# Editing a minibinder against a Methylococcales carrier domain-containing protein

The target was a carrier domain-containing protein from Methylococcales, or possibly one domain of it.

Target sequence: MDMNKFAKDLLQQALHLDTDITSFNSATPLLGNLAELDSIGVVNVITLIEEQLDCTIEDDEINAEVFETFGSLVNFIQSKQSGYS

Starting binder sequence: SRYRREIRQEVLDKFEDYLEDELEKYPDLDEEIIEKIEKEAFRRFKEYLPQVLAEIDEEDEEDKEELIEEIFRNFKRLFIIIVIQHKRKKEKNQ

Modelled complex:
């Protein structure tokens, strides 16, 4: 699975983005720099991750580092997928 | 509907109780920041709850209590994120 494509599609779906995010890279800032990623937006992202990976994200896993950049989000999603098996 | 109103009220009650207990766990936040967090938490709760309730399929036989707990879990997450955002704002102002 291409995790970068997966994460981009997930952001577009959860946040209803119209902007072209195909240029996002591991350093692209998210929380505080992407207006659609507010408190409700983050909840929507978390919920969609849980649905698509059939996993549970614990409250203590939710922190600012996860949503700091696109790269940190991708890493978090990968960690949930690896624990899947 | 009455089903949706009952769920709304029970989730509101749970969230209010949760906030009272949870804000005591952040003694390092000053009273001004705590007041802002509480006001924003209720504002976002009122904004988010109708969206969640609109997706409830009243024809399903899902346990009302289980649905309330699922909704409440998402509001705890909303609160956690609001706290994170306010702590980041405080750091920027320093």
């Amino acid at each position: 699975m291409d995790m970068n494509k997966f994460a981009k599609d997930l952001l577009q779906q959860a946040l209803h983005l119209d902007t072209d995010i195909t240029s996002f890279n591991s350093a692209t800032p998210l929380l505080g720099n992407l207006a659609e990623l507010d408190s409700i937006g983050v909840v929507n992202v978390i919920t969609l991750i849980e649905e698509q990976l059939d996993c549970t994200i614990e409250d203590d896993e939710i922190n600012a580092e996860v949503f700091e950049t696109f790269g940190s989000l991708v890493n978090f999603i990968q960690s949930k997928q690896s624990g899947y098996s | 509907s009455r089903y949706r109103r009952e769920i709304r009220q029970e989730v509101l009650d749970k969230f209010e109780d949760y906030l009272e207990d949870e804000l005591e766990k952040y003694p390092d936040l000053d009273e001004e920041i705590i007041e802002k967090i509480e006001k924003e938490a209720f504002r976002r709760f009122k904004e988010y709850l109708p969206q969640v309730l609109a997706e409830i399929d009243e024809e399903d036989e899902e346990d009302k209590e289980e649905l309330i707990e699922e909704i409440f879990r998402n509001f705890k997450r909303l609160f956690i994120i609001i706290v994170i955002q306010h702590k980041r704002k405080k750091e920027k102002n320093q």

All structures and binding outcomes here were computed, and none was checked by experiment.

1. With Tyr48Asn/Leu78His, the binder's predicted hold on the target loosened greatly. In the starting binder, Tyr48 on helix 2 lay against target Ile40 and Val43, while Leu78 on helix 3 met the same residues and target Ser39. The candidate could not be placed reliably, so its new contacts were unknown. Polar replacements probably suited this nonpolar patch poorly, though neither edit was tested alone. The starting design remained the running best.

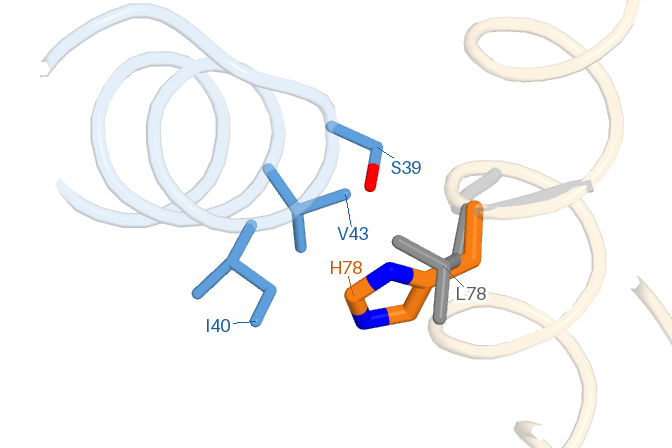
Leu78His beside target Ser39, Ile40 and Val43, with the old side chain in gray, the new one in orange and target residues in blue. Each close-up shows one of several predicted models, with close polar atoms joined by dashes; the text counts only contacts that most of the models share.

2. Had Glu47Asp/Arg88Leu been adopted, the target would have been held more weakly, according to the prediction. Binder Glu47 had rested on target Ile40, which the shorter aspartate only grazed. Binder Leu88 still met target Leu31, but its side chain could not supply arginine's hydrogen bond to that residue's backbone. Binder Tyr48 also lost contact with target Val43. Reduced reach, the missing hydrogen bond or both may have been responsible.

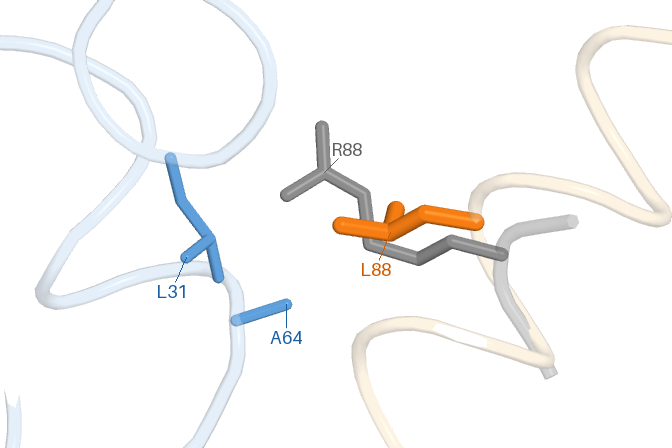
Arg88Leu on the binder, with target Leu31 and Ala64.

3. As for Tyr48Thr/Ile84Lys, this candidate was predicted to bind far more loosely than the running best. The edits removed the aromatic ring that covered target Ile40 and Val43, and put a charge where binder Ile84 had nestled against target Asn63 and Ala64. No dependable bound arrangement emerged. A small polar residue at binder position 48 had again accompanied a large loss, suggesting that the ring mattered, although the lysine could also have contributed.

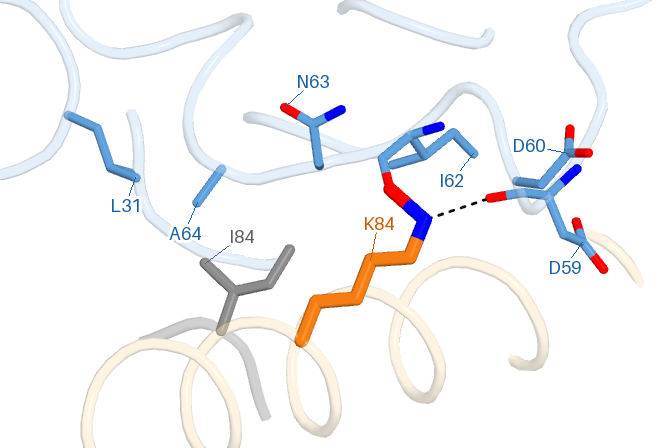
Ile84Lys near target residues including Ile62, Asn63 and Ala64.

4. Given Arg73Tyr/Ile82Gln, the model expected sharply diminished binding. Binder Arg73 had formed a salt bridge with target Glu50, a pairing of opposite charges that neutral tyrosine could not reproduce. Binder Ile82 had only brushed target Ser39. The candidate's position on the target was too uncertain to interpret. Loss of the charge pair was a plausible cause, but a polar residue at position 82 might also have disturbed the binder's own packing.

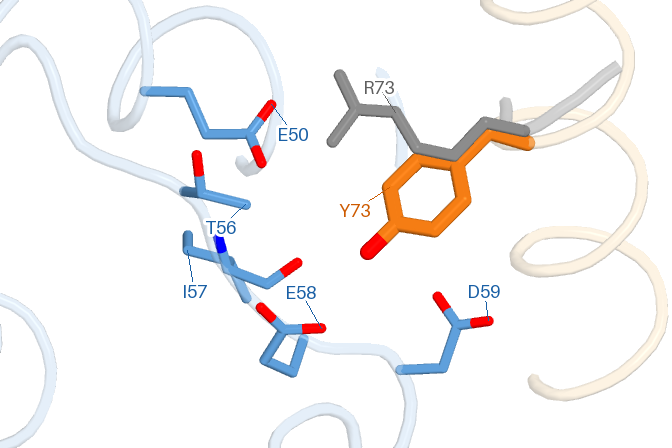
Arg73Tyr, overlaid on the earlier design's pose, with target Glu50, Ile57 and Asp59 among the residues drawn.

5. Introduced into the running best, Asn74Leu/Lys76Arg produced a large gain in predicted binding. Binder Leu74 met target Val43 as asparagine had, but offered it a nonpolar surface. Binder Lys76 had lacked a lasting partner, whereas Arg76 formed a salt bridge with target Asp59, perhaps helped by its longer reach and broad charged tip. Elsewhere, binder Tyr48 gained a hydrogen bond to target Asn44, and binder Ile80 settled against target Ile62. The credit could not be divided, and both edits were carried forward in the new running best.

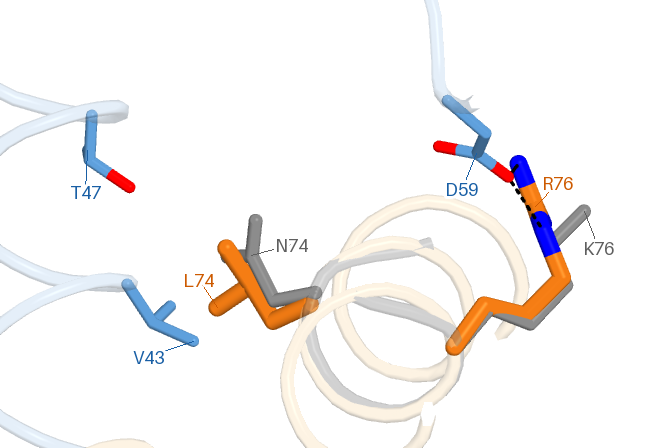
Asn74Leu/Lys76Arg with target Val43, Thr47 and Asp59.

6. The predicted consequence of Glu16Gln/Leu74Asp was weakened binding. Binder position 16, on helix 1, made no persistent contact with the target in either form. Binder Asp74 still lay against target Val43, but a charged group beside a hydrocarbon was probably a poor match, since it would give up water without gaining a partner. Binder Glu47 also left target Ile40, and binder Tyr48 left target Val43. Neither edit was kept.

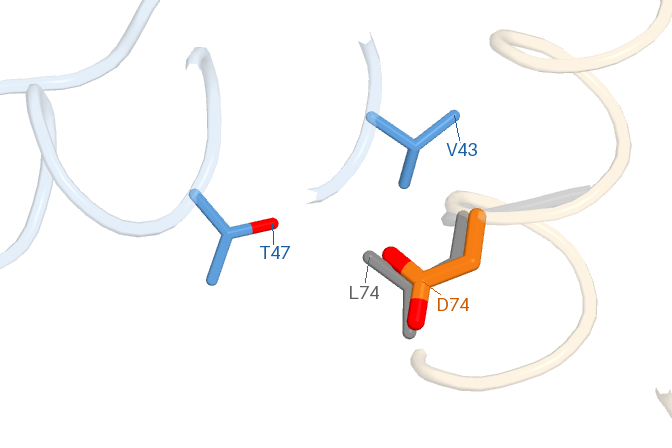
Leu74Asp beside target Val43 and Thr47.

7. With Ile82Ser/Lys92Ala, the modelled grip on the target slackened markedly. Binder Ile82 and Lys92 had only skimmed target Ser39 and Gly32, respectively, and their replacements made no regular contact. Those small losses hardly explained the result. However, binder Arg44 also lost its salt bridge to target Asp38, while binder Glu47 and Tyr48 parted from target Ile40 and Val43, respectively. The edits may therefore have acted indirectly, by altering how helix 2 sat.

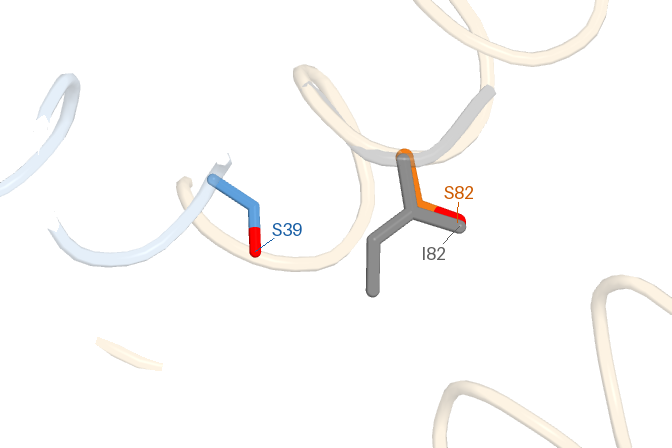
Ile82Ser on the binder, with target Ser39.

8. Had Asp21Lys/Phe42Ile been adopted, the expected hold on the target would have been weaker. Neither binder position engaged the target consistently, before or after, so direct contacts offered no explanation. Elsewhere, binder Leu74 slipped off target Val43 and binder Arg77 off target Ile46. Reversing a charge on helix 1 or removing a ring from helix 2 might have shifted the helices against one another.

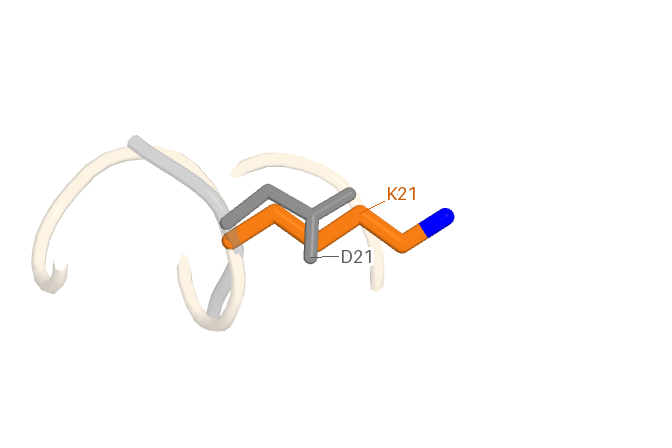
Asp21Lys on the binder, with no target residue near enough to be drawn.

9. In the case of Glu47Met/Leu74Ser, the binder was predicted to attach much more loosely. The old side chains had leaned on target Ile40 and Val43, respectively, and neither new one stayed in touch with the target. Binder Arg44 also lost its salt bridge to target Asp38 and its contact with target Ile40, and binder Tyr48 came away from target Val43. Serine was probably too small for its site, while methionine showed that a more hydrophobic residue did not necessarily find the nearby isoleucine.

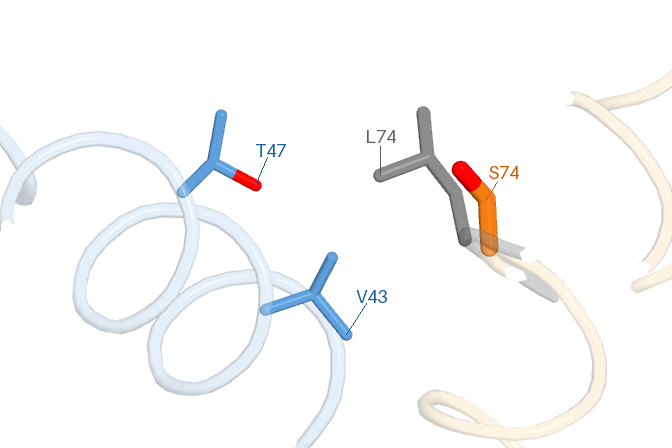
Leu74Ser with target Val43 and Thr47.

10. Given Arg44Gln/Glu47Asp, the model anticipated diminished binding. Binder Arg44 had paired with target Asp38, hydrogen-bonded to target Ser39 and lain along target Ile40. Glutamine, shorter and neutral, retained only glancing contact with the serine and isoleucine. Binder Asp47 had no consistent partner, and binder Leu74 lost target Val43. A new hydrogen bond from binder Gln85 to target Ser39 evidently did not compensate, and the running best stood.

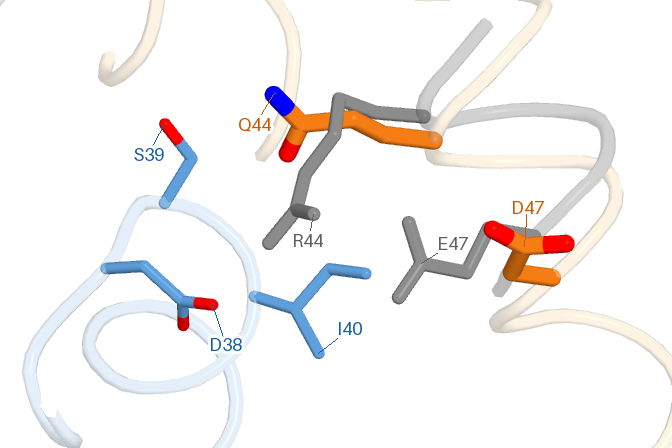
Arg44Gln/Glu47Asp beside target Asp38, Ser39 and Ile40.

11. Introduced into the running best, Ile80Val/Lys92Glu produced a large loss in computed binding. Binder Ile80 had fitted against target Asp59 and Ile62, which valine, a carbon smaller, scarcely reached. Binder Glu92 gave up lysine's faint contact with target Gly32 and added negative charge against an already acidic target. Binder Glu47 and Tyr48 again lost target Ile40 and Val43, respectively. Either the poorer fit or the charge reversal could have been to blame.

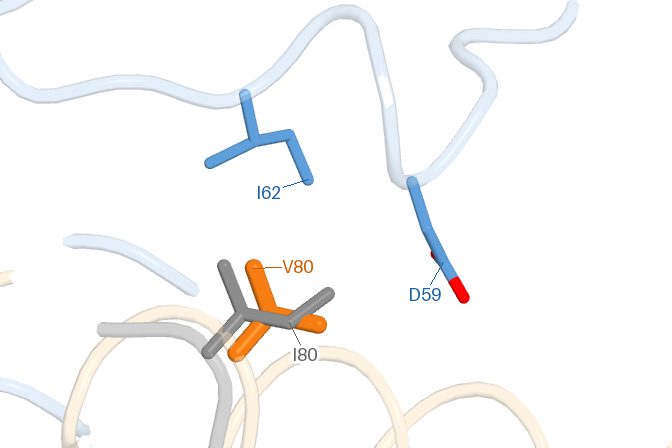
Ile80Val with target Asp59 and Ile62.

12. The consequence of Leu53Met/Gln85Ile, as modelled, was strengthened binding. Binder position 53 had no stable target contact either way. Binder Gln85 had hovered at the edge of target Leu31, Leu37, Asp38 and Ser39, whereas isoleucine sat against Leu31 and Ser39. This nonpolar fit was the likelier source of the gain, although an indirect effect of binder Met53 was not excluded. Binder Leu74, Arg77 and Ile80 lost close contact with target Val43, Ile46 and Ile62, respectively, yet the candidate became the running best.

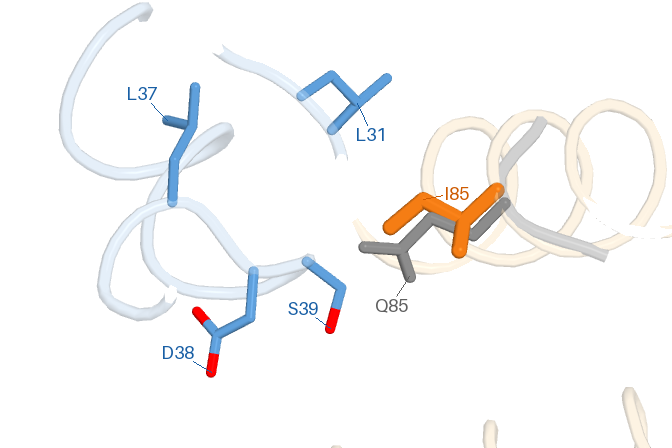
Gln85Ile among target Leu31, Leu37, Asp38 and Ser39.

13. With Glu65Pro/Arg77Leu, the binder's predicted hold tightened. Binder Arg77 had made salt bridges to target Glu50 and Asp59, hydrogen-bonded to the backbone of target Ile57 and touched target Ile62. Leucine exchanged all this for contact with target Val43, which binder Ile81 relinquished. Arginine may have been dispensable because binder Arg73 and Arg76 could serve the same acidic residues. Binder position 65 never engaged the target steadily, but proline could have helped by stiffening the backbone early in helix 3. Both edits entered the running best.

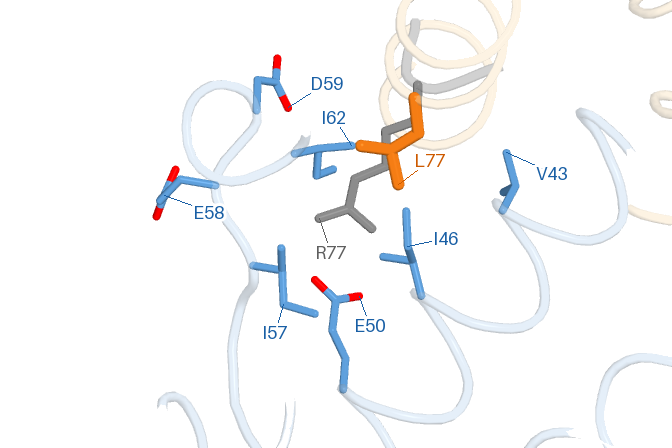
Arg77Leu with target residues including Val43, Glu50, Ile57, Asp59 and Ile62.

14. Had Leu77Ser/Ile81Ser been adopted, the target would have been held far more weakly, by the model's estimate. Binder Leu77 had pressed on target Val43, while serine only grazed that residue and target Ile62. Binder Ser81 kept isoleucine's contacts with target Ser39 and Val42 and added a hydrogen bond to the Ser39 backbone. Binder Ile85 also reached target Asp38. These additions apparently could not repay the loss of nonpolar bulk in the middle of the interface.

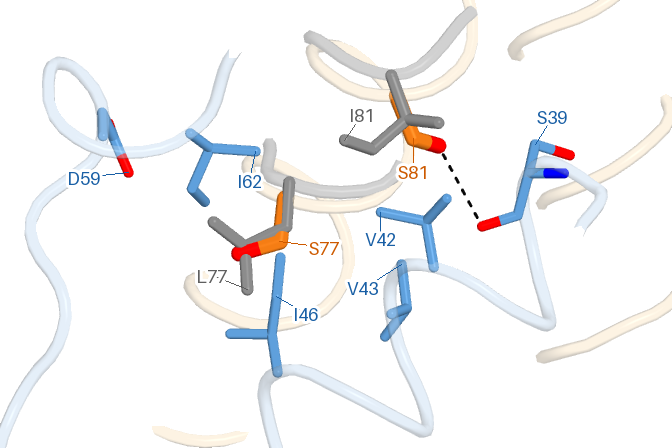
Leu77Ser/Ile81Ser with target residues including Ser39, Val42, Val43 and Ile62.

15. As for Arg44Asn/Leu78Met, the candidate was computed to bind much more loosely than the running best. Binder Asn44 preserved the hydrogen bond to target Ser39, but lost the salt bridge to target Asp38 and the contact with target Ile40. Binder Met78 met target Ser39, Ile40 and Val43, just as leucine had. Meanwhile, binder Glu47 lost target Ile40, and binder Tyr48 lost target Val43 and Asn44. Arginine's length and charge again seemed important, though methionine's different shape may have added to the damage.

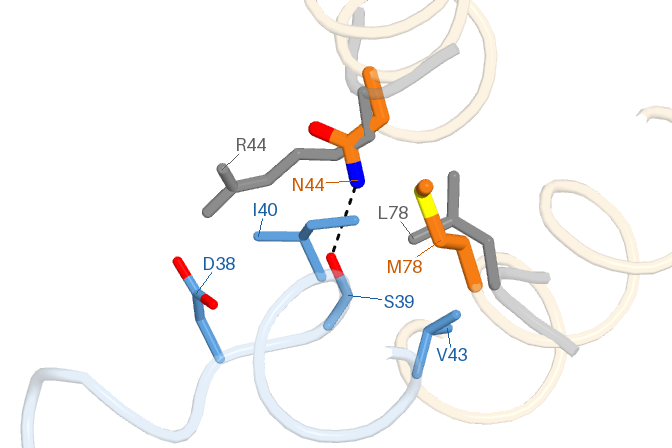
Arg44Asn/Leu78Met beside target Asp38, Ser39, Ile40 and Val43.

16. Given Leu74Phe/Arg76Thr, the model expected greatly diminished binding. In the running best, binder Leu74 made only light contact with target Val43 and Thr47, while binder Arg76 paired with target Asp59. The candidate yielded no trustworthy complex to inspect. Threonine could not have kept the salt bridge, and the bulky phenylalanine may have crowded the interface, but their effects could not be separated. Both edits were discarded.

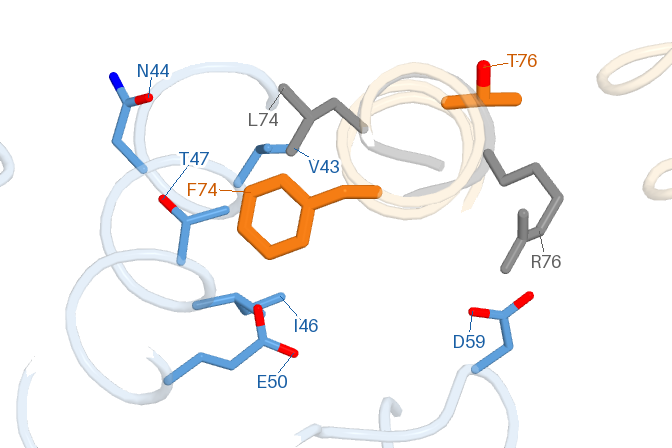
Leu74Phe/Arg76Thr, overlaid on the earlier design's pose, with target residues including Val43, Thr47 and Asp59.

The best design overall was candidate 13, which carried Leu53Met/Glu65Pro/Asn74Leu/Lys76Arg/Arg77Leu/Gln85Ile. It was predicted to bind far better than the starting design, and its interface was modelled with confidence.

Final binder sequence: SRYRREIRQEVLDKFEDYLEDELEKYPDLDEEIIEKIEKEAFRRFKEYLPQVMAEIDEEDEEDKPELIEEIFRLFRLLFIIIVIIHKRKKEKNQ

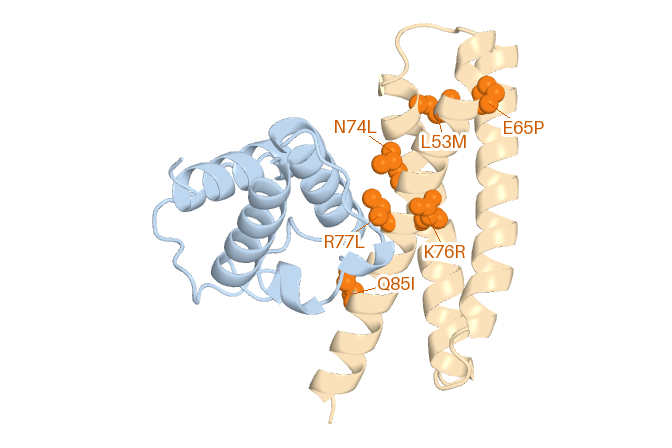
The whole final complex, with the target in pale blue, the binder in pale orange and the side chains that differ from the start as orange spheres.

Taken together, the predictions favored a binder that covered target Ser39, Ile40, Val42 and Val43 with substantial, largely nonpolar side chains. Binder Tyr48, Leu77, Leu78 and Ile81 supplied this center, with the tyrosine also hydrogen-bonding to target Asn44. Isoleucines extended it on either side: binder Ile85 toward target Leu31, and binder Ile80 and Ile84 toward target Asp59 and the stretch from Ile62 to Ala64. At binder position 74, the preferred designs carried leucine.

Around that center, the predictions favored long, charged side chains. Binder Arg44, Arg73 and Arg76 paired with target Asp38, Glu50 and Asp59, respectively. Binder Arg73 and Arg88 hydrogen-bonded to the target backbone at Ile57 and Leu31, and binder Glu47 had the length to reach target Ile40. At binder position 77, however, a design with leucine outperformed one with a well-connected arginine.

The predictions disfavored candidates that shortened binder residues 44, 47, 76, 80 or 88, removed the charge at 73, or put small polar or charged groups into the nonpolar center. They also disfavored those replacing binder Ile82 or Lys92, despite how little these touched the target. Because every edit came with a partner, these preferences were inferences, best supported where a position was tested repeatedly, as with binder Arg44 and Tyr48.